# Side-chain swaps in a nanobody against a putative quinol monooxygenase

The target is a putative quinol monooxygenase from Actinomycetes.

Target sequence: MSNNTDVVVVATLIPRAGKEAALEEALRAAVRGAHQEHGCRRYALHRTIRGGEGLVVIEHWDSADALAAHGKGEPFTSLAAQFEDLLAEPLRATVLASLPEGDPTLGRL

Starting nanobody, numbered sequentially like the target: QVQLVESGGGLVQPGRSLRLSCAASGYDIDAYLMAWYRQAPGKQRELVASIIWGDTPQYADSVKGRFTISRDNGKNTVYLQMNSLKPEDTAVYYCNVDSQPYWGQGTQVTVSS

All structures and binding effects here are computational predictions, not laboratory measurements.

## Trial 1: Q58→L

Swapping Q58→L in CDR2 had a negative predicted effect relative to the parent, the best design so far. The glutamine had rested against target F83, P90 and L91 and hydrogen-bonded to the L91 backbone. Leucine's side chain cannot form that bond, which may explain why the variant had no reliable placement on the target.

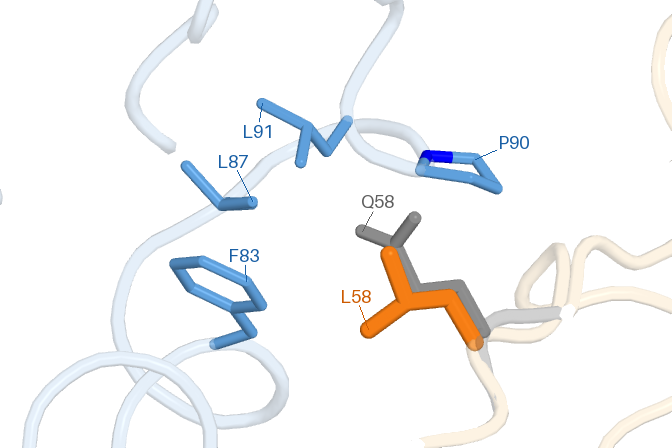
Q58→L beside target F83, L87, P90 and L91, with the old side chain gray, the new one orange and the target's residues blue. Throughout, dashed lines are the polar contacts of just the one model drawn; only those that persist from model to model count as bonds in the text.

## Trial 2: Y32→M and S99→G

Y32→M in CDR1 and S99→G in CDR3 came out ahead in the prediction and were carried forward. Neither residue at binder position 32 made lasting contact. Serine had hydrogen-bonded to the target's A93 backbone, whereas glycine only grazed A93 and T94. Binder D98, however, gained a backbone-to-backbone bond with target V95, and binder L47 met target R92. Glycine may have let CDR3 settle against the target strand, though neither swap was tested alone.

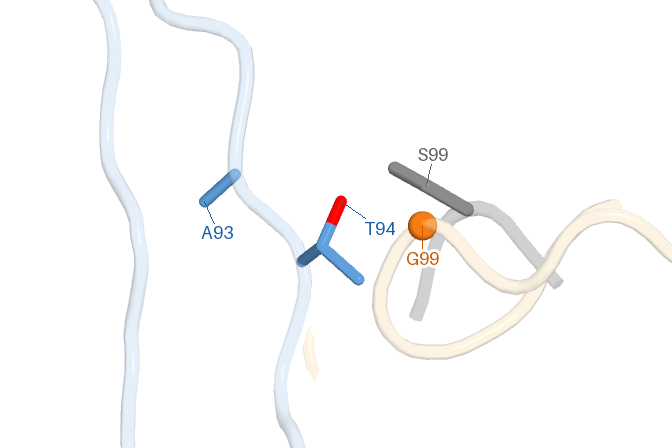
S99→G beside target A93 and T94.

## Trial 3: L33→N and D98→W

With L33→N in CDR1 and D98→W in CDR3, the predicted effect was strongly negative. Leucine had packed against target A93, and aspartate against target V95. The variant could not be placed with confidence. A polar group at the first site or a bulky ring at the second could have disrupted the fit.

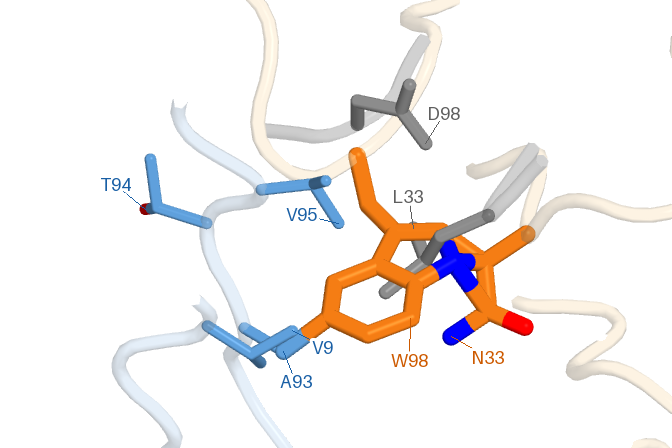
D98→W and L33→N near target V9, A93, T94 and V95.

## Trial 4: D28→S and G99→S

D28→S in CDR1, paired with the reversal G99→S, came out behind in the prediction. Binder position 28 had no consistent contact either way. S99 recovered its bond to the target's A93 backbone, but the D98 backbone bond to target V95 vanished, as did the salt bridge from binder D61 to target R16. This supported a preference for glycine at 99 without isolating it.

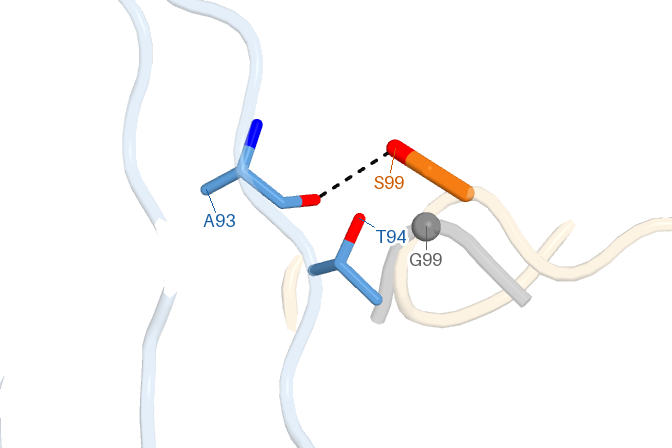
G99→S beside target A93 and T94.

## Trial 5: L33→Y and G54→D

The predicted effect of L33→Y in CDR1 with G54→D in CDR2 was positive, making this the new parent. Leucine had reached only target A93. Tyrosine lay along L91, R92 and A93 and hydrogen-bonded to the L91 backbone, a role suited to a flat ring with a polar tip. Aspartate formed a salt bridge with target K72, which glycine had merely brushed. Binder M32 also reached target L67 and A68. Either swap, or both, could have supplied the gain.

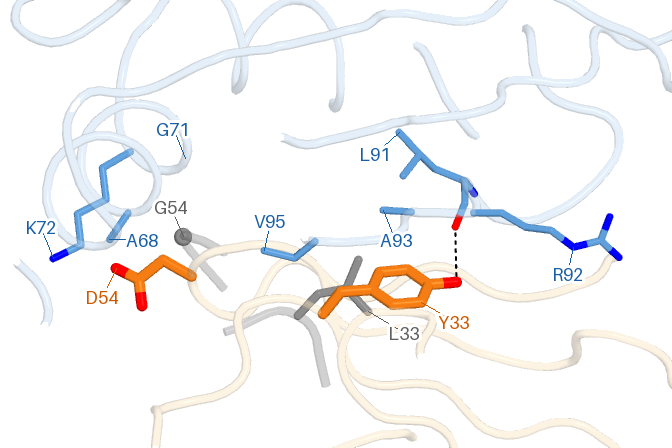
L33→Y and G54→D among target A68, G71, K72, L91, R92, A93 and V95.

## Trial 6: D98→N

On its own, D98→N came out far behind in the prediction. The parent's aspartate had packed against target V95 and shared a backbone bond with it, while the variant had no dependable binding position. Asparagine is similar in size but neutral, so charge may have mattered, although the contacts showed no charged partner.

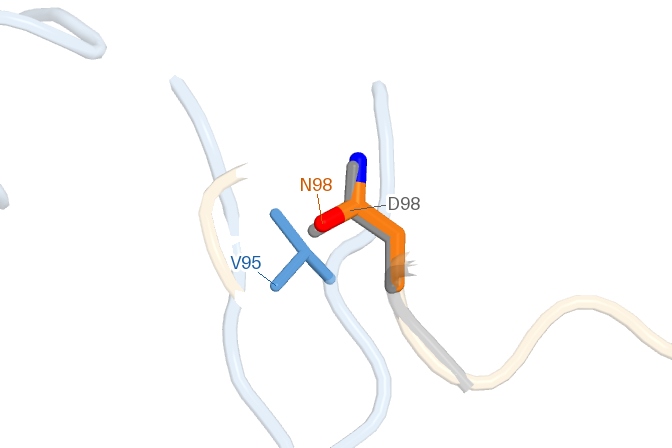
D98→N beside target V95, with the variant laid onto the parent's pose.

## Trial 7: Y33→N

Y33→N had a strongly negative predicted effect. No convincing complex emerged once tyrosine's packing along target L91–A93 was removed. Asparagine can form hydrogen bonds, but it was probably too short to cover this stretch and reach the L91 backbone as well.

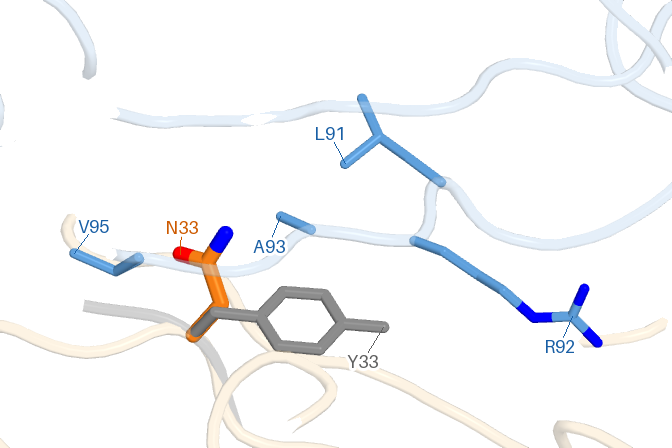
Y33→N near target L91, R92, A93 and V95, with the variant laid onto the parent's pose.

## Trial 8: S50→R

Swapping S50→R in CDR2 put the design far behind in the prediction. Serine had sat just within reach of target P90 and L91, and with arginine the binding position became uncertain. The long, charged side chain may have lacked room or been repelled by target R92.

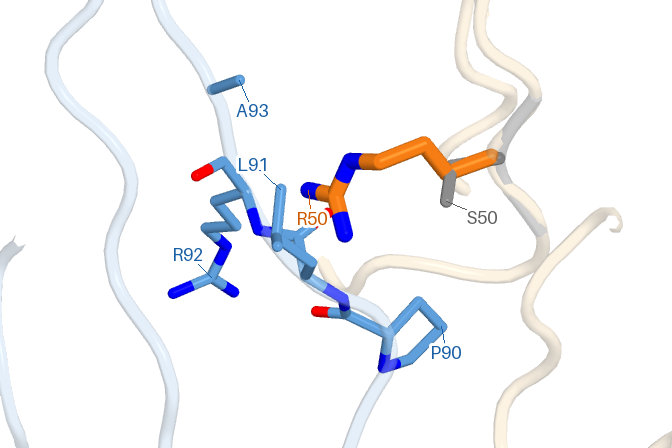
S50→R near target P90, L91, R92 and A93, with the variant laid onto the parent's pose.

## Trial 9: Y33→T

For Y33→T, the predicted effect was strongly negative. Threonine retained a hydroxyl, yet gave no trustworthy placement. Together with the asparagine result, this suggested that hydrogen-bonding ability was not enough without tyrosine's reach and broad contact along target L91–A93.

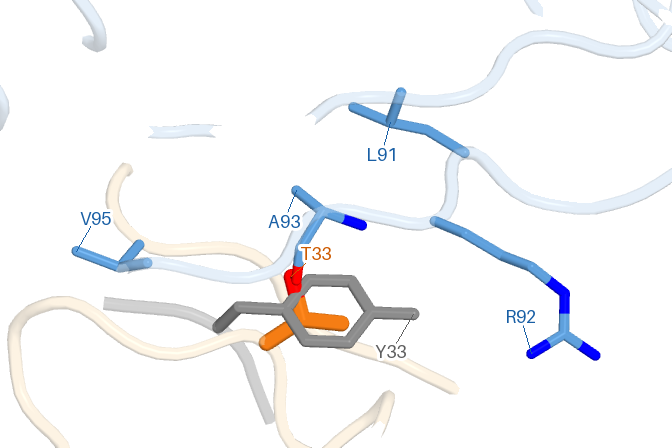
Y33→T near target L91, R92, A93 and V95.

## Trial 10: W53→V and Y59→W

Two CDR2 swaps, W53→V and Y59→W, came out far behind in the prediction. W53 had spanned target V9, L67, G71, F76 and A93, whereas valine reached only A68. Both rings at binder position 59 just skimmed target P90. Lost nonpolar packing at 53 seemed the likelier cause, but the pairing left this unproven.

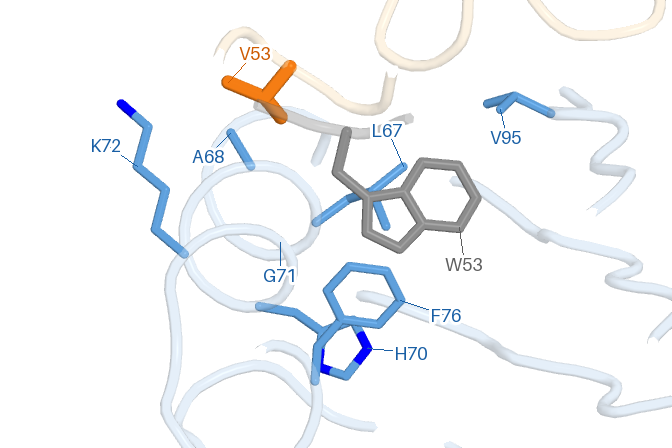
W53→V among target L67, A68, H70, G71, K72, F76 and V95.

## Trial 11: T56→V

T56→V in CDR2 had a positive predicted effect and was kept. In the parent, threonine had touched only target F76; valine packed against F76, A80 and F83. Replacing a hydroxyl with a methyl group preserved the branched shape and probably suited this nonpolar helical surface better. Elsewhere, binder M32 gained target V9 and V95, while binder W53 left V9 and A93 for A68.

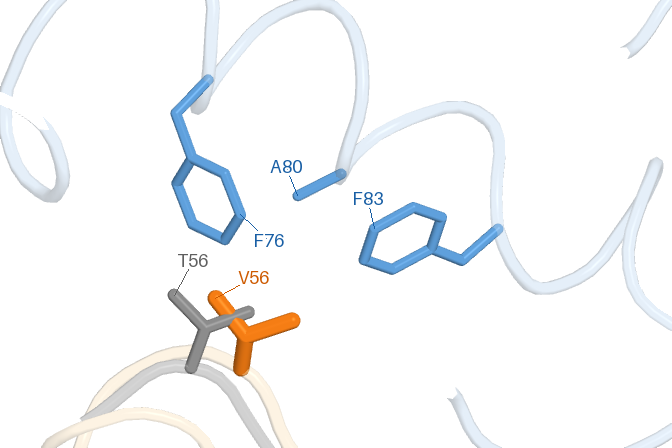
T56→V beside target F76, A80 and F83.

## Trial 12: D54→G

The reversal D54→G came out behind in the prediction. In this parent, D54 no longer held a steady target contact, and glycine made none either, so direct contacts did not explain the result. The effect may have been indirect: binder M32 lost target V9 and V95, and binder Y33 lost its packing on L91.

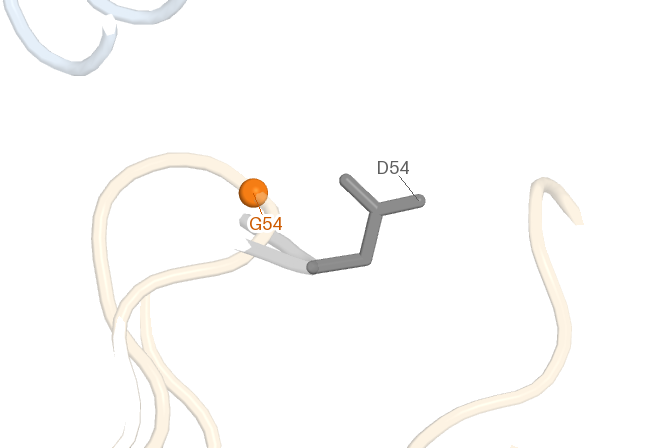
D54→G, with the old binder laid onto the new pose and no target residue close enough to draw.

## Trial 13: D54→G and D98→N

Combining D54→G with D98→N gave a strongly negative predicted effect. G54 only grazed target G71 and K72, while N98 kept aspartate's packing and backbone bond with target V95. Binder M32 lost target V9, and binder V56 lost F83. Both swaps had been unfavorable separately, though the contacts again left the preference for D98 unexplained.

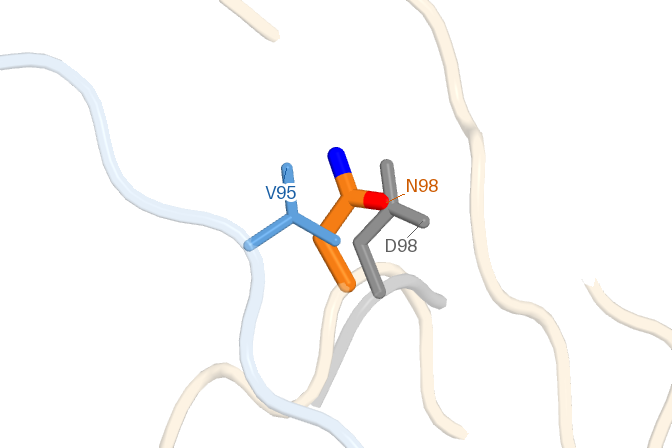
D98→N beside target V95.

## Trial 14: P57→T

P57→T in CDR2 came out about level in the prediction, and the parent was retained. Neither residue engaged the target consistently, and the loop apparently did not depend on proline's rigidity.

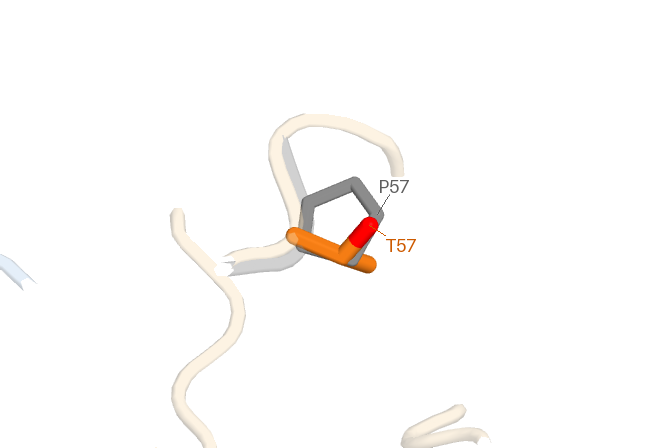
P57→T, with no target residue close enough to draw.

## Trial 15: S50→N and D98→N

The predicted effect of S50→N with D98→N was negative. N50 reached farther than serine and hydrogen-bonded to the target's L91 backbone, N98 preserved the V95 contacts, and binder K64 gained a salt bridge with target E84. However, binder V56 lost target F76 and A80, and binder M32 lost V9. The new polar contacts apparently did not make up for the lost packing and the removal of D98.

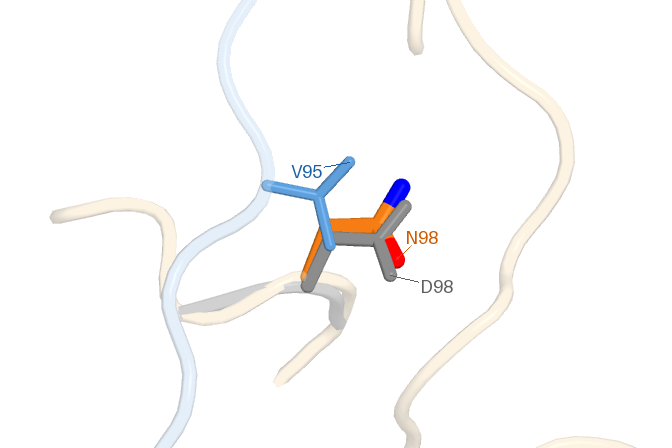
D98→N next to target V95.

## Trial 16: Y59→W and G99→Q

Y59→W with G99→Q finished far behind in the prediction. W59 lacked even tyrosine's faint contact with target P90. G99 had by now formed a backbone-to-backbone bond with target A93, which glutamine traded for packing on R92. Binder Y33 also lost its bond to target L91. The larger residue at 99 may have displaced CDR3, although W59 could have contributed.

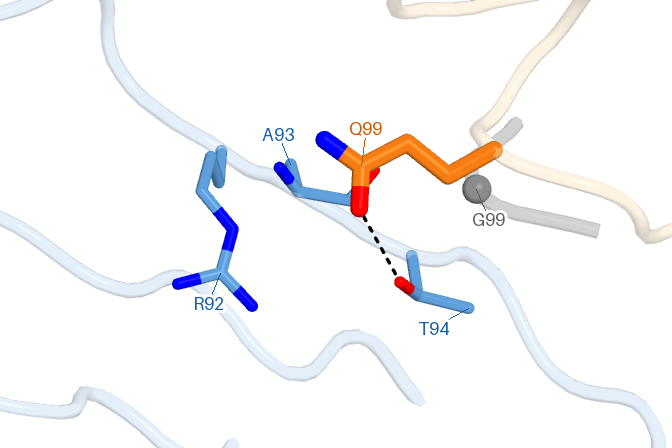
G99→Q beside target R92, A93 and T94.

## The final design

The best design came from trial 11 and carried Y32→M, L33→Y, G54→D, T56→V and S99→G. It came out far ahead of the starting nanobody in the prediction, with a confidently modelled interface.

Final sequence: QVQLVESGGGLVQPGRSLRLSCAASGYDIDAMYMAWYRQAPGKQRELVASIIWDDVPQYADSVKGRFTISRDNGKNTVYLQMNSLKPEDTAVYYCNVDGQPYWGQGTQVTVSS

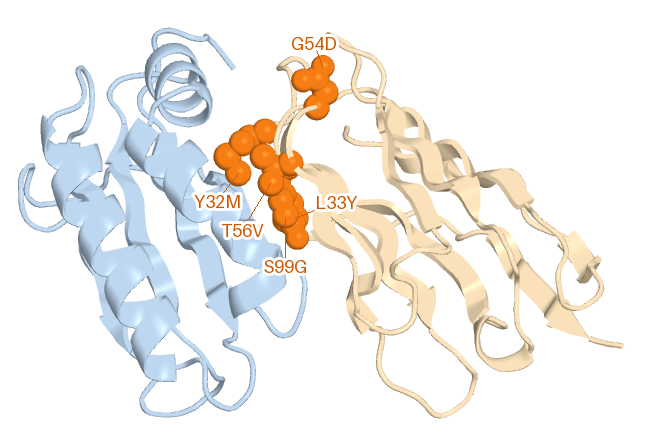
The final complex, with the target pale blue, the binder pale orange and side chains that differ from the start as orange spheres.

## What the target wants from a binder

Along the target's L91–V95 stretch, the predictions favor hydrogen bonds to the backbone, supported by close packing. Binder Y33 and Q58 both bond to L91, calling for long side chains with polar tips. In CDR3, G99 pairs with A93, and D98 and Q100 bond to V95. The models prefer aspartate at 98 and appear to prefer glycine at 99.

On the neighboring nonpolar surface, they favor hydrophobic side chains: binder V56 against target F76, A80 and F83, probably helped by binder M32 against V9, L67 and V95 and a large ring at 53. Binder D54 is favored despite lacking a steady partner, while position 57 tolerates threonine.

The predictions argue against short polar residues at binder position 33, leucine at 58, arginine at 50 and asparagine at 98. Valine at 53, tryptophan at 59 or 98, and serine or glutamine at 99 are also suspect, though the variants that introduced them all carried a second swap.